The target is a helix-turn-helix MarR-type domain-containing protein from Sphingomonas. Its binding site spans two strands, the adjoining loops and parts of nearby helices, with small, nonpolar residues bordered by arginines.

Target sequence: MSEDVGSIGDTLRRAAAMVAQRSAAALTDREVTLAESVLLRTLRDLGAVSPSVLAARMGLTRGAVTRLVDRLRAKRLVVRAAAGRDDRRYQTIALTGAGAVLIGTLLERIDASEAAIFGRLTAAERRDFDHLLRTVIAAACSRD

The starting design was a 63-residue minibinder: RKTVIAIYVEDFDDPDEVLSKAAQKRIKFFDKMERKKGFKLKKIELGREDDGRPILFLYFVKA

In silico complex, binder last:
Amino acid sequence: MSEDVGSIGDTLRRAAAMVAQRSAAALTDREVTLAESVLLRTLRDLGAVSPSVLAARMGLTRGAVTRLVDRLRAKRLVVRAAAGRDDRRYQTIALTGAGAVLIGTLLERIDASEAAIFGRLTAAERRDFDHLLRTVIAAACSRD
Amino acid sequence: RKTVIAIYVEDFDDPDEVLSKAAQKRIKFFDKMERKKGFKLKKIELGREDDGRPILFLYFVKA
């Protein structure tokens, strides 16, 4: 009788996995993984930011972000640098020129993949779904 | 509403010329690219990668 919470959680986990799998398939013949592309998109949206800000925005640990940044640095798609003169202790992550070009190309593929899935929803349904997801994220981040 | 692109200074043909013709061409290229997306180049700032290599930061804001 009481399967509603587990059923919703299971459905959410499956939906997230299936959307991610489809988005990853759209990137199969490209230079980056889905997680790397999300980091590049985050930098495009936020500009140059700290690894802590990236971790918070992406819902990842600082260690996971560090590993993604290191791989993207090896690919020359991001830099870890200090803007301004001499404050080397406060380094930020920013897109390189190559990173900015690449994420522009990849966004078209990712957006098309997601549009094929979420296009099954009306505009009102997408807004409601987004609001509910944000509510769940906020609840999951809360401490009582 | 804002984005940032980092360009290595060491990619210039002459490392003593931060605003070389090659640097200006790349600045113009990214300026055009971001302008098509509704961004305007607001500021250029010198910075450094953690290995010491100099970088130009191009700051763009939504017009």
């Amino acid at each position: 009788m009481s399967e509603d919470v587990g059923s919703i959680g299971d459905t959410l986990r499956r939906a997230a996995a299936m959307v991610a799998q489809r988005s990853a398939a759209a990137l199969t013949d490209r230079e980056v993984t889905l997680a790397e592309s999300v980091l590049l998109r985050t930098l495009r949206d936020l500009g140059a930011v700290s690894p802590s800000v990236l971790a918070a925005r992406m819902g990842l640990t600082r260690g996971a972000v560090t590993r993604l940044v290191d791989r993207l640095r090896a690919k020359r798609l991001v830099v870890r640098a200090a803007a301004g003169r001499d404050d080397r202790r406060y380094q930020t992550i920013a897109l390189t020129g190559a990173g900015a070009v690449l994420i522009g190309t990849l966004l078209e593929r990712i957006d098309a993949s997601e549009a094929a899935i979420f296009g099954r929803l009306t505009a009102a349904e997408r807004r409601d779904f987004d609001h509910l997801l944000r509510t769940v994220i906020a609840a999951a981040c809360s401490r009582d | 509403r804002k984005t940032v692109i980092a360009i290595y200074v060491e990619d210039f043909d002459d490392p003593d010329e931060v605003l070389s013709k090659a640097a200006q061409k790349r600045i113009k290229f990214f300026d055009k690219m971001e302008r098509k997306k509704g961004f305007k180049l607001k500021k250029i700032e010198l910075g450094r990668e953690d290995d010491g290599r100099p970088i130009l930061f191009l700051y763009f804001v939504k017009a």

All complexes were modeled, and the binding outcomes drawn from them are predictions rather than measurements. Each variant introduced substitutions into the running best binder, initially the starting design, and was compared with it.

## Variant 1: positions 30 and 50

Changing phenylalanine 30 to serine and aspartate 50 to glutamate weakened predicted binding. The binder's helical Phe30 had rested on target Gly97, while its loop residue Asp50 formed salt bridges with target Arg73 and Arg80. No reliable complex emerged, so the lost ring and the longer acid both remained possible causes.

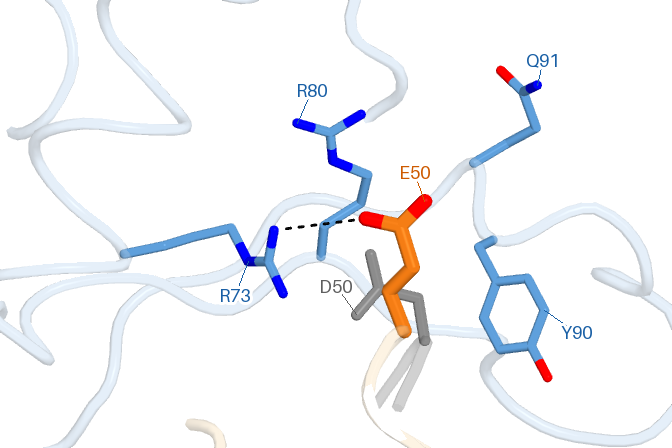
Aspartate 50 to glutamate near target Arg73, Arg80, Tyr90 and Gln91, with the old side chain gray, the new one orange and target residues blue. Only one of the repeated predictions is pictured each time, with dashes for its possible hydrogen bonds; the text follows the consensus of the predictions, so the two can differ.

## Variant 2: positions 6 and 45

With alanine 6 to glycine and glutamate 45 to histidine, predicted binding was much weaker. Ala6, in the binder's first strand, had made backbone hydrogen bonds with target Leu95 and Gly97; Glu45, in the second, had contacted target Ala83 and Gly84. Glycine may have loosened the strand, but the binder's placement was too uncertain to tell.

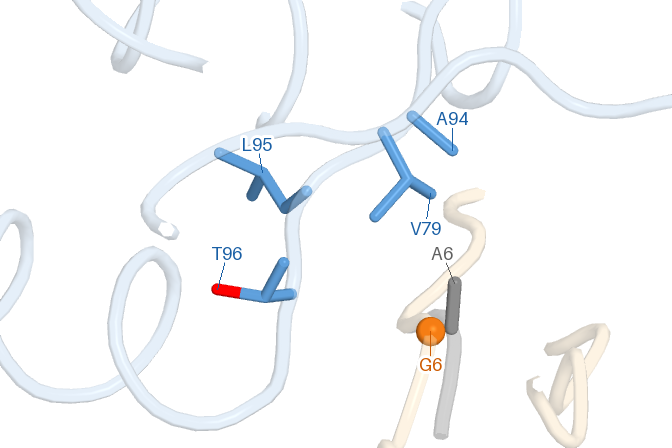
Alanine 6 to glycine beside target Val79, Ala94, Leu95 and Thr96.

## Variant 3: positions 5 and 46

Isoleucine 5 to leucine with leucine 46 to valine was expected to reduce affinity. Binder Leu5 kept the packing on target Ala100 and added Leu95, and binder Val46 retained the backbone bond to target Gly84. Binder Glu49 gained a hydrogen bond to target Arg80, but binder Glu45 lost its hold on Gly84. This mixed exchange did not clearly explain the decline.

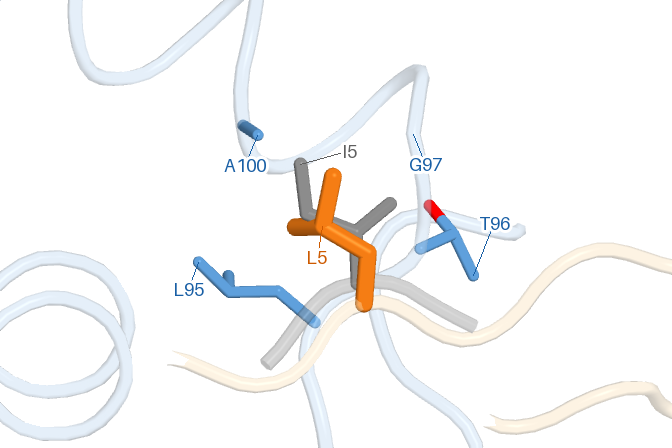
Isoleucine 5 to leucine near target Leu95, Thr96, Gly97 and Ala100.

## Variant 4: positions 3 and 48

Threonine 3 to asparagine and arginine 48 to methionine were together predicted to impair binding severely. Binder Thr3 had packed against target Arg44 and hydrogen-bonded to its backbone, while binder Arg48 paired its backbone with target Ala82. The variant could not be positioned reliably. Asparagine, lacking threonine's branched shape and hydroxyl, may have fitted poorly.

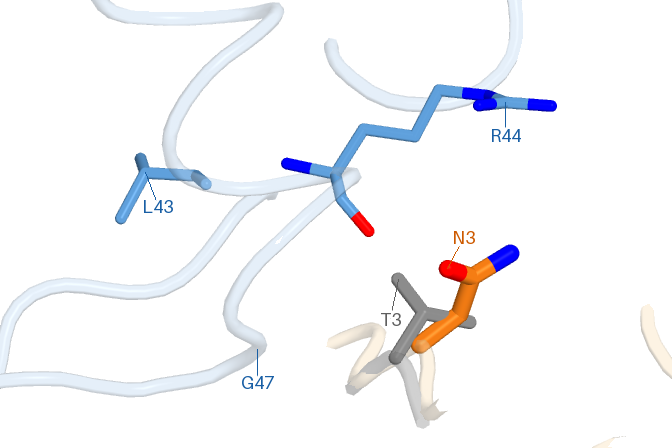
Threonine 3 to asparagine beside target Leu43, Arg44 and Gly47.

## Variant 5: positions 1, 48 and 49

Arginine 1 to lysine, arginine 48 to threonine and glutamate 49 to glycine left predicted binding essentially unchanged. Binder Thr48 kept the backbone bond to target Ala82, suggesting that arginine was dispensable there. Binder Gly49 gave up the packing on target Val79, and binder Asp50 lost its salt bridge to target Arg80, without evident net cost. The starting design remained the running best.

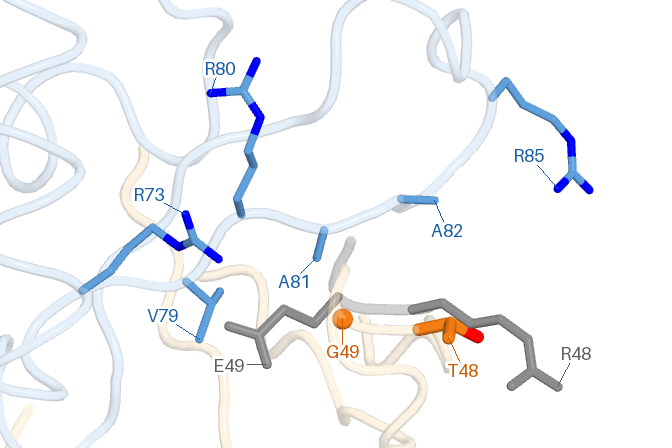
Glutamate 49 to glycine and arginine 48 to threonine near target Arg73, Val79, Arg80, Ala81, Ala82 and Arg85.

## Variant 6: positions 6 and 49

Alanine 6 to valine with glutamate 49 to aspartate was expected to enhance affinity. Binder Val6 preserved the backbone bonds to target Leu95 and Gly97 and reached target Val79, which the shorter binder Asp49 no longer packed against. Valine suits strands and offers a nonpolar partner for Val79, plausibly offsetting binder Glu45's lost contacts with target Ala83 and Gly84. Both substitutions were carried forward.

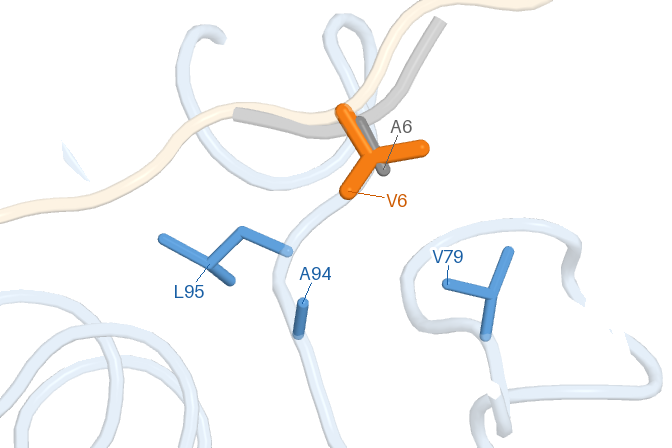
Alanine 6 to valine beside target Val79, Ala94 and Leu95.

## Variant 7: positions 1, 37 and 45

For arginine 1 to methionine, lysine 37 to glutamate and glutamate 45 to aspartate, predicted binding was sharply reduced. Binder Glu37 replaced a like-charge approach to target Arg44 with a salt bridge. However, binder Glu34 lost its own bridge to Arg44, Thr3 stopped packing on it, and Phe30 left target Gly97. The new charge pair may have displaced existing interactions.

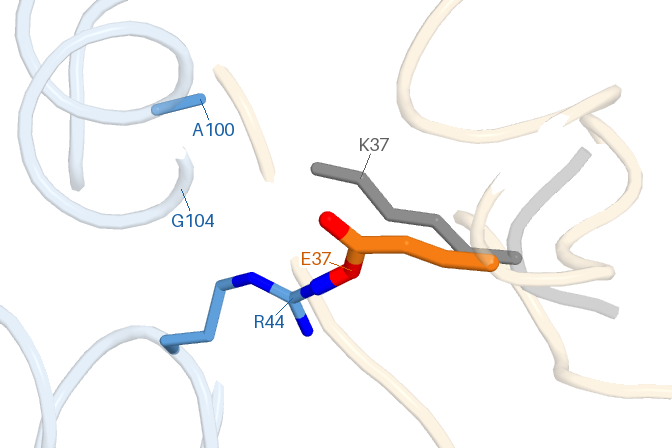
Lysine 37 to glutamate near target Arg44, Ala100 and Gly104.

## Variant 8: positions 3, 4 and 45

Threonine 3 to serine, valine 4 to isoleucine and glutamate 45 to glutamine were expected to hurt binding. Binder Ile4 still covered target Gly47 and Ala48, and binder position 45 remained marginal. Binder Ser3 made no lasting contact, and the Glu34 bridge to target Arg44 disappeared. Threonine's methyl group may help seat its hydroxyl against the target backbone.

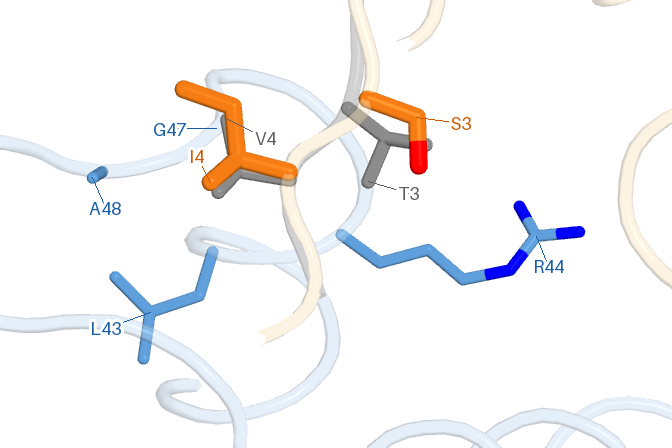
Valine 4 to isoleucine and threonine 3 to serine beside target Leu43, Arg44, Gly47 and Ala48.

## Variant 9: positions 8 and 37

Predicted binding was far weaker with tyrosine 8 to isoleucine and lysine 37 to tryptophan. Binder Tyr8 had lain against target Val79, and binder Lys37 near target Arg44. The modeling gave no dependable arrangement, leaving open whether the missing ring at 8 or the added bulk at 37 mattered more.

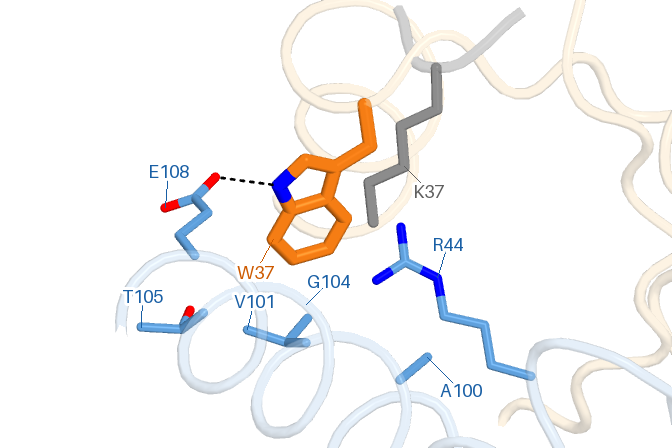
Lysine 37 to tryptophan near target Arg44, Ala100, Val101, Gly104, Thr105 and Glu108.

## Variant 10: positions 39 and 50

Phenylalanine 39 to lysine with aspartate 50 to methionine was expected to reduce affinity greatly. Binder Met50 packed on target Arg73, Arg80 and Tyr90 but could not form the salt bridge to Arg73. Binder Lys39 lost a faint contact with target Arg44, whose charge may have repelled it. The binder also lost Thr3 packing and the Glu34 bridge at Arg44, and Leu46's backbone bond to target Gly84.

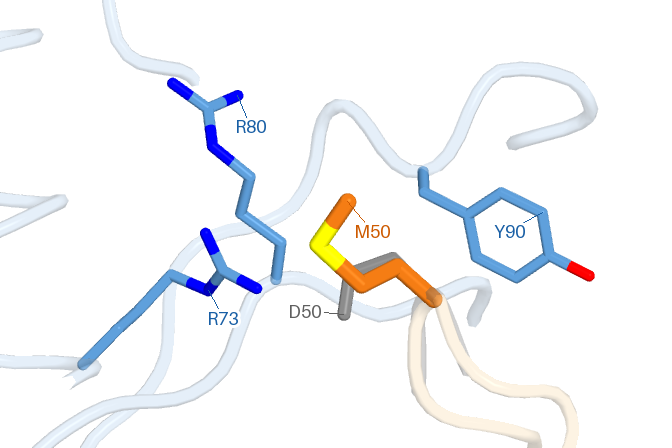
Aspartate 50 to methionine among target Arg73, Arg80 and Tyr90.

## Variant 11: positions 2, 4 and 47

Combining lysine 2 to glutamate, valine 4 to tyrosine and glycine 47 to valine made predicted binding much weaker. Binder Val4 had fitted against target Gly47 and Ala48, while the other two residues only grazed the target. Larger side chains may have crowded these close approaches, though the resulting complex was too uncertain to show it.

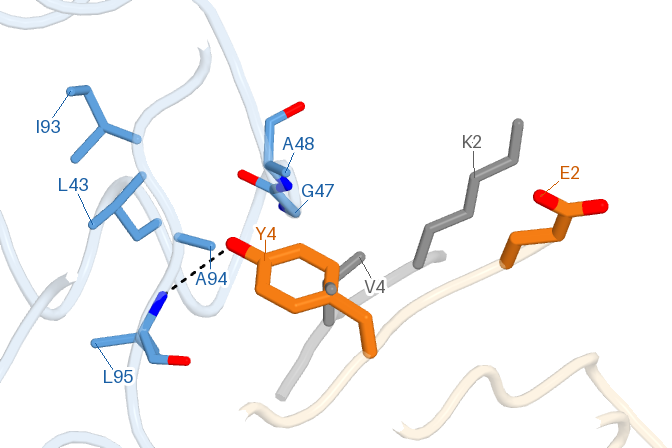
Valine 4 to tyrosine and lysine 2 to glutamate near target Leu43, Gly47, Ala48, Ile93, Ala94 and Leu95.

## Variant 12: positions 15, 37 and 49

Proline 15 to alanine, lysine 37 to glycine and aspartate 49 to arginine were predicted to impair binding substantially. Binder Ala15 and Gly37 made no stable contacts, and Arg49 brushed the target strand around Arg80, a like charge. Binder Val6 shifted from target Val79 to Ala94, and binder Val4 left target Ala48. This altered packing, or glycine destabilizing the binder's helix, could have contributed.

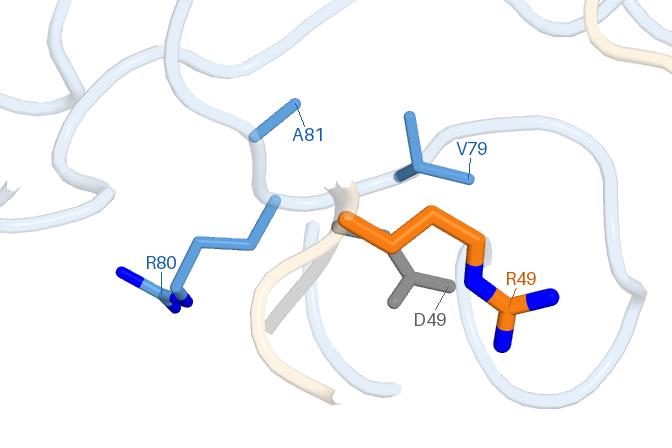
Aspartate 49 to arginine beside target Val79, Arg80 and Ala81.

## Variant 13: positions 3 and 45

Threonine 3 to glutamate with glutamate 45 to histidine was expected to hurt binding considerably. Despite its opposite charge, binder Glu3 only skimmed target Arg44, losing threonine's hydrogen bond and packing, and binder His45 made no persistent contact. Binder Asp50 regained its bridge to target Arg80, but the Glu34 bridge and Leu46 backbone bond were lost. Fit appeared to matter more than charge at position 3.

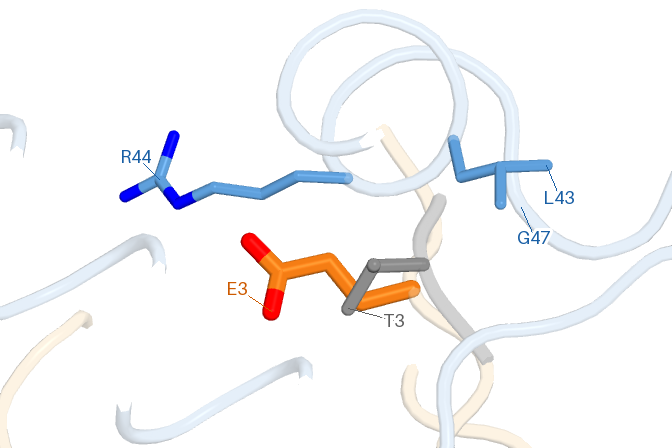
Threonine 3 to glutamate beside target Leu43, Arg44 and Gly47.

## Variant 14: positions 1 and 59

Predicted binding improved with arginine 1 to glutamine and tyrosine 59 to arginine. Binder Gln1 lost a glancing contact with target Asp45. Arg59, in the binder's third strand, lightly touched target Ala48 as well as Ala83, which tyrosine had also grazed. These small differences did not explain the gain. The variant became the running best.

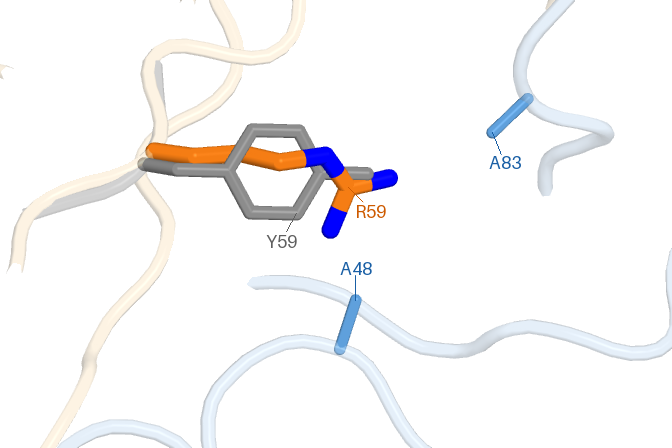
Tyrosine 59 to arginine near target Ala48 and Ala83.

## Variant 15: positions 30 and 46

Changing phenylalanine 30 to aspartate and leucine 46 to threonine greatly weakened predicted binding. Binder Phe30 had covered target Gly97, and binder Leu46 had paired with the backbone of target Gly84. As in variant 1, a small polar replacement for the ring coincided with an unresolved binding mode, although neither variant isolated that substitution.

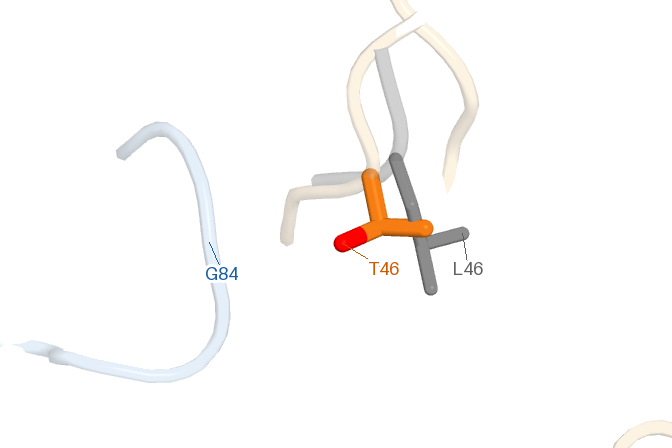
Leucine 46 to threonine beside target Gly84.

## Variant 16: positions 8, 39 and 55

Tyrosine 8 to tryptophan, phenylalanine 39 to tyrosine and isoleucine 55 to valine gave stronger predicted binding. Binder Trp8 extended the packing from target Val79 to Thr96, and binder Tyr39 settled against target Arg44, where phenylalanine had no consistent contact. Binder Val55 stayed marginal beside target Ala81. Broader aromatic packing was a plausible source of the gain, and all three substitutions were retained.

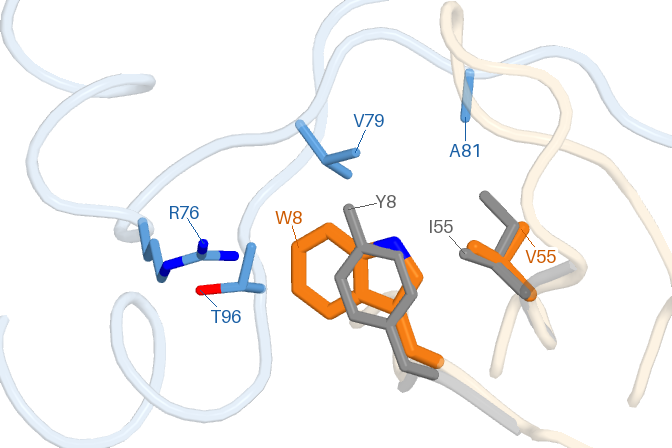
Tyrosine 8 to tryptophan and isoleucine 55 to valine near target Arg76, Val79, Ala81 and Thr96.

## Variant 17: positions 7 and 8

Isoleucine 7 to asparagine with tryptophan 8 to tyrosine was expected to reduce affinity. Binder Tyr8 kept target Val79 but lost Thr96, while binder Asn7 grazed target Gly97 as isoleucine had. This was consistent with a benefit from the larger ring, though asparagine may also have destabilized the strand.

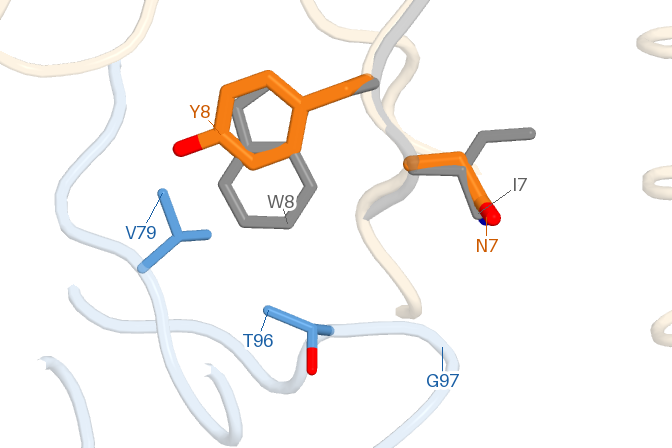
Tryptophan 8 to tyrosine and isoleucine 7 to asparagine near target Val79, Thr96 and Gly97.

## Final design and target preferences

Variant 16 was the overall best, with a confidently modeled interface and far stronger predicted binding than the starting design. It carried the substitutions of variants 6, 14 and 16.

Final sequence: QKTVIVIWVEDFDDPDEVLSKAAQKRIKFFDKMERKKGYKLKKIELGRDDDGRPVLFLRFVKA

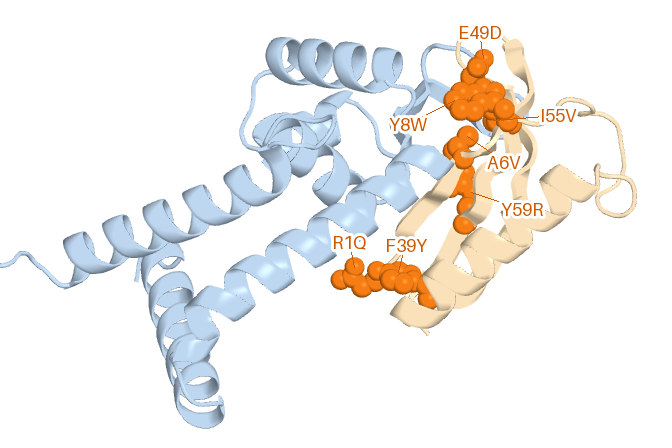
The final complex, with the target pale blue, the binder pale orange and side chains differing from the start shown as orange spheres.

Because substitutions always came in groups, individual preferences remain inferences. The predictions favored a binder anchored by backbone hydrogen bonds, from positions 6, 46, 48 and 50 to target Leu95 and Gly97, Gly84, Ala82 and Arg80, respectively. Around these, they favored compact nonpolar side chains at binder positions 4 to 6, a large aromatic at 8 over target Val79 and Thr96, and phenylalanine at 30 against target Gly97. Binder Met33 and Phe57 also supplied packing but were never varied.

Among the target's arginines, Arg44 was best served by binder Thr3, Glu34 and Tyr39, and Arg73 by binder Asp50. The predictions argued against variants that replaced Thr3 or Asp50, removed the ring at 8 or 30, or put a bulky aromatic at 4. They also discouraged relying on charge matching alone: every variant that replaced binder Lys37 had much weaker predicted binding, even though that lysine lay close to target Arg44.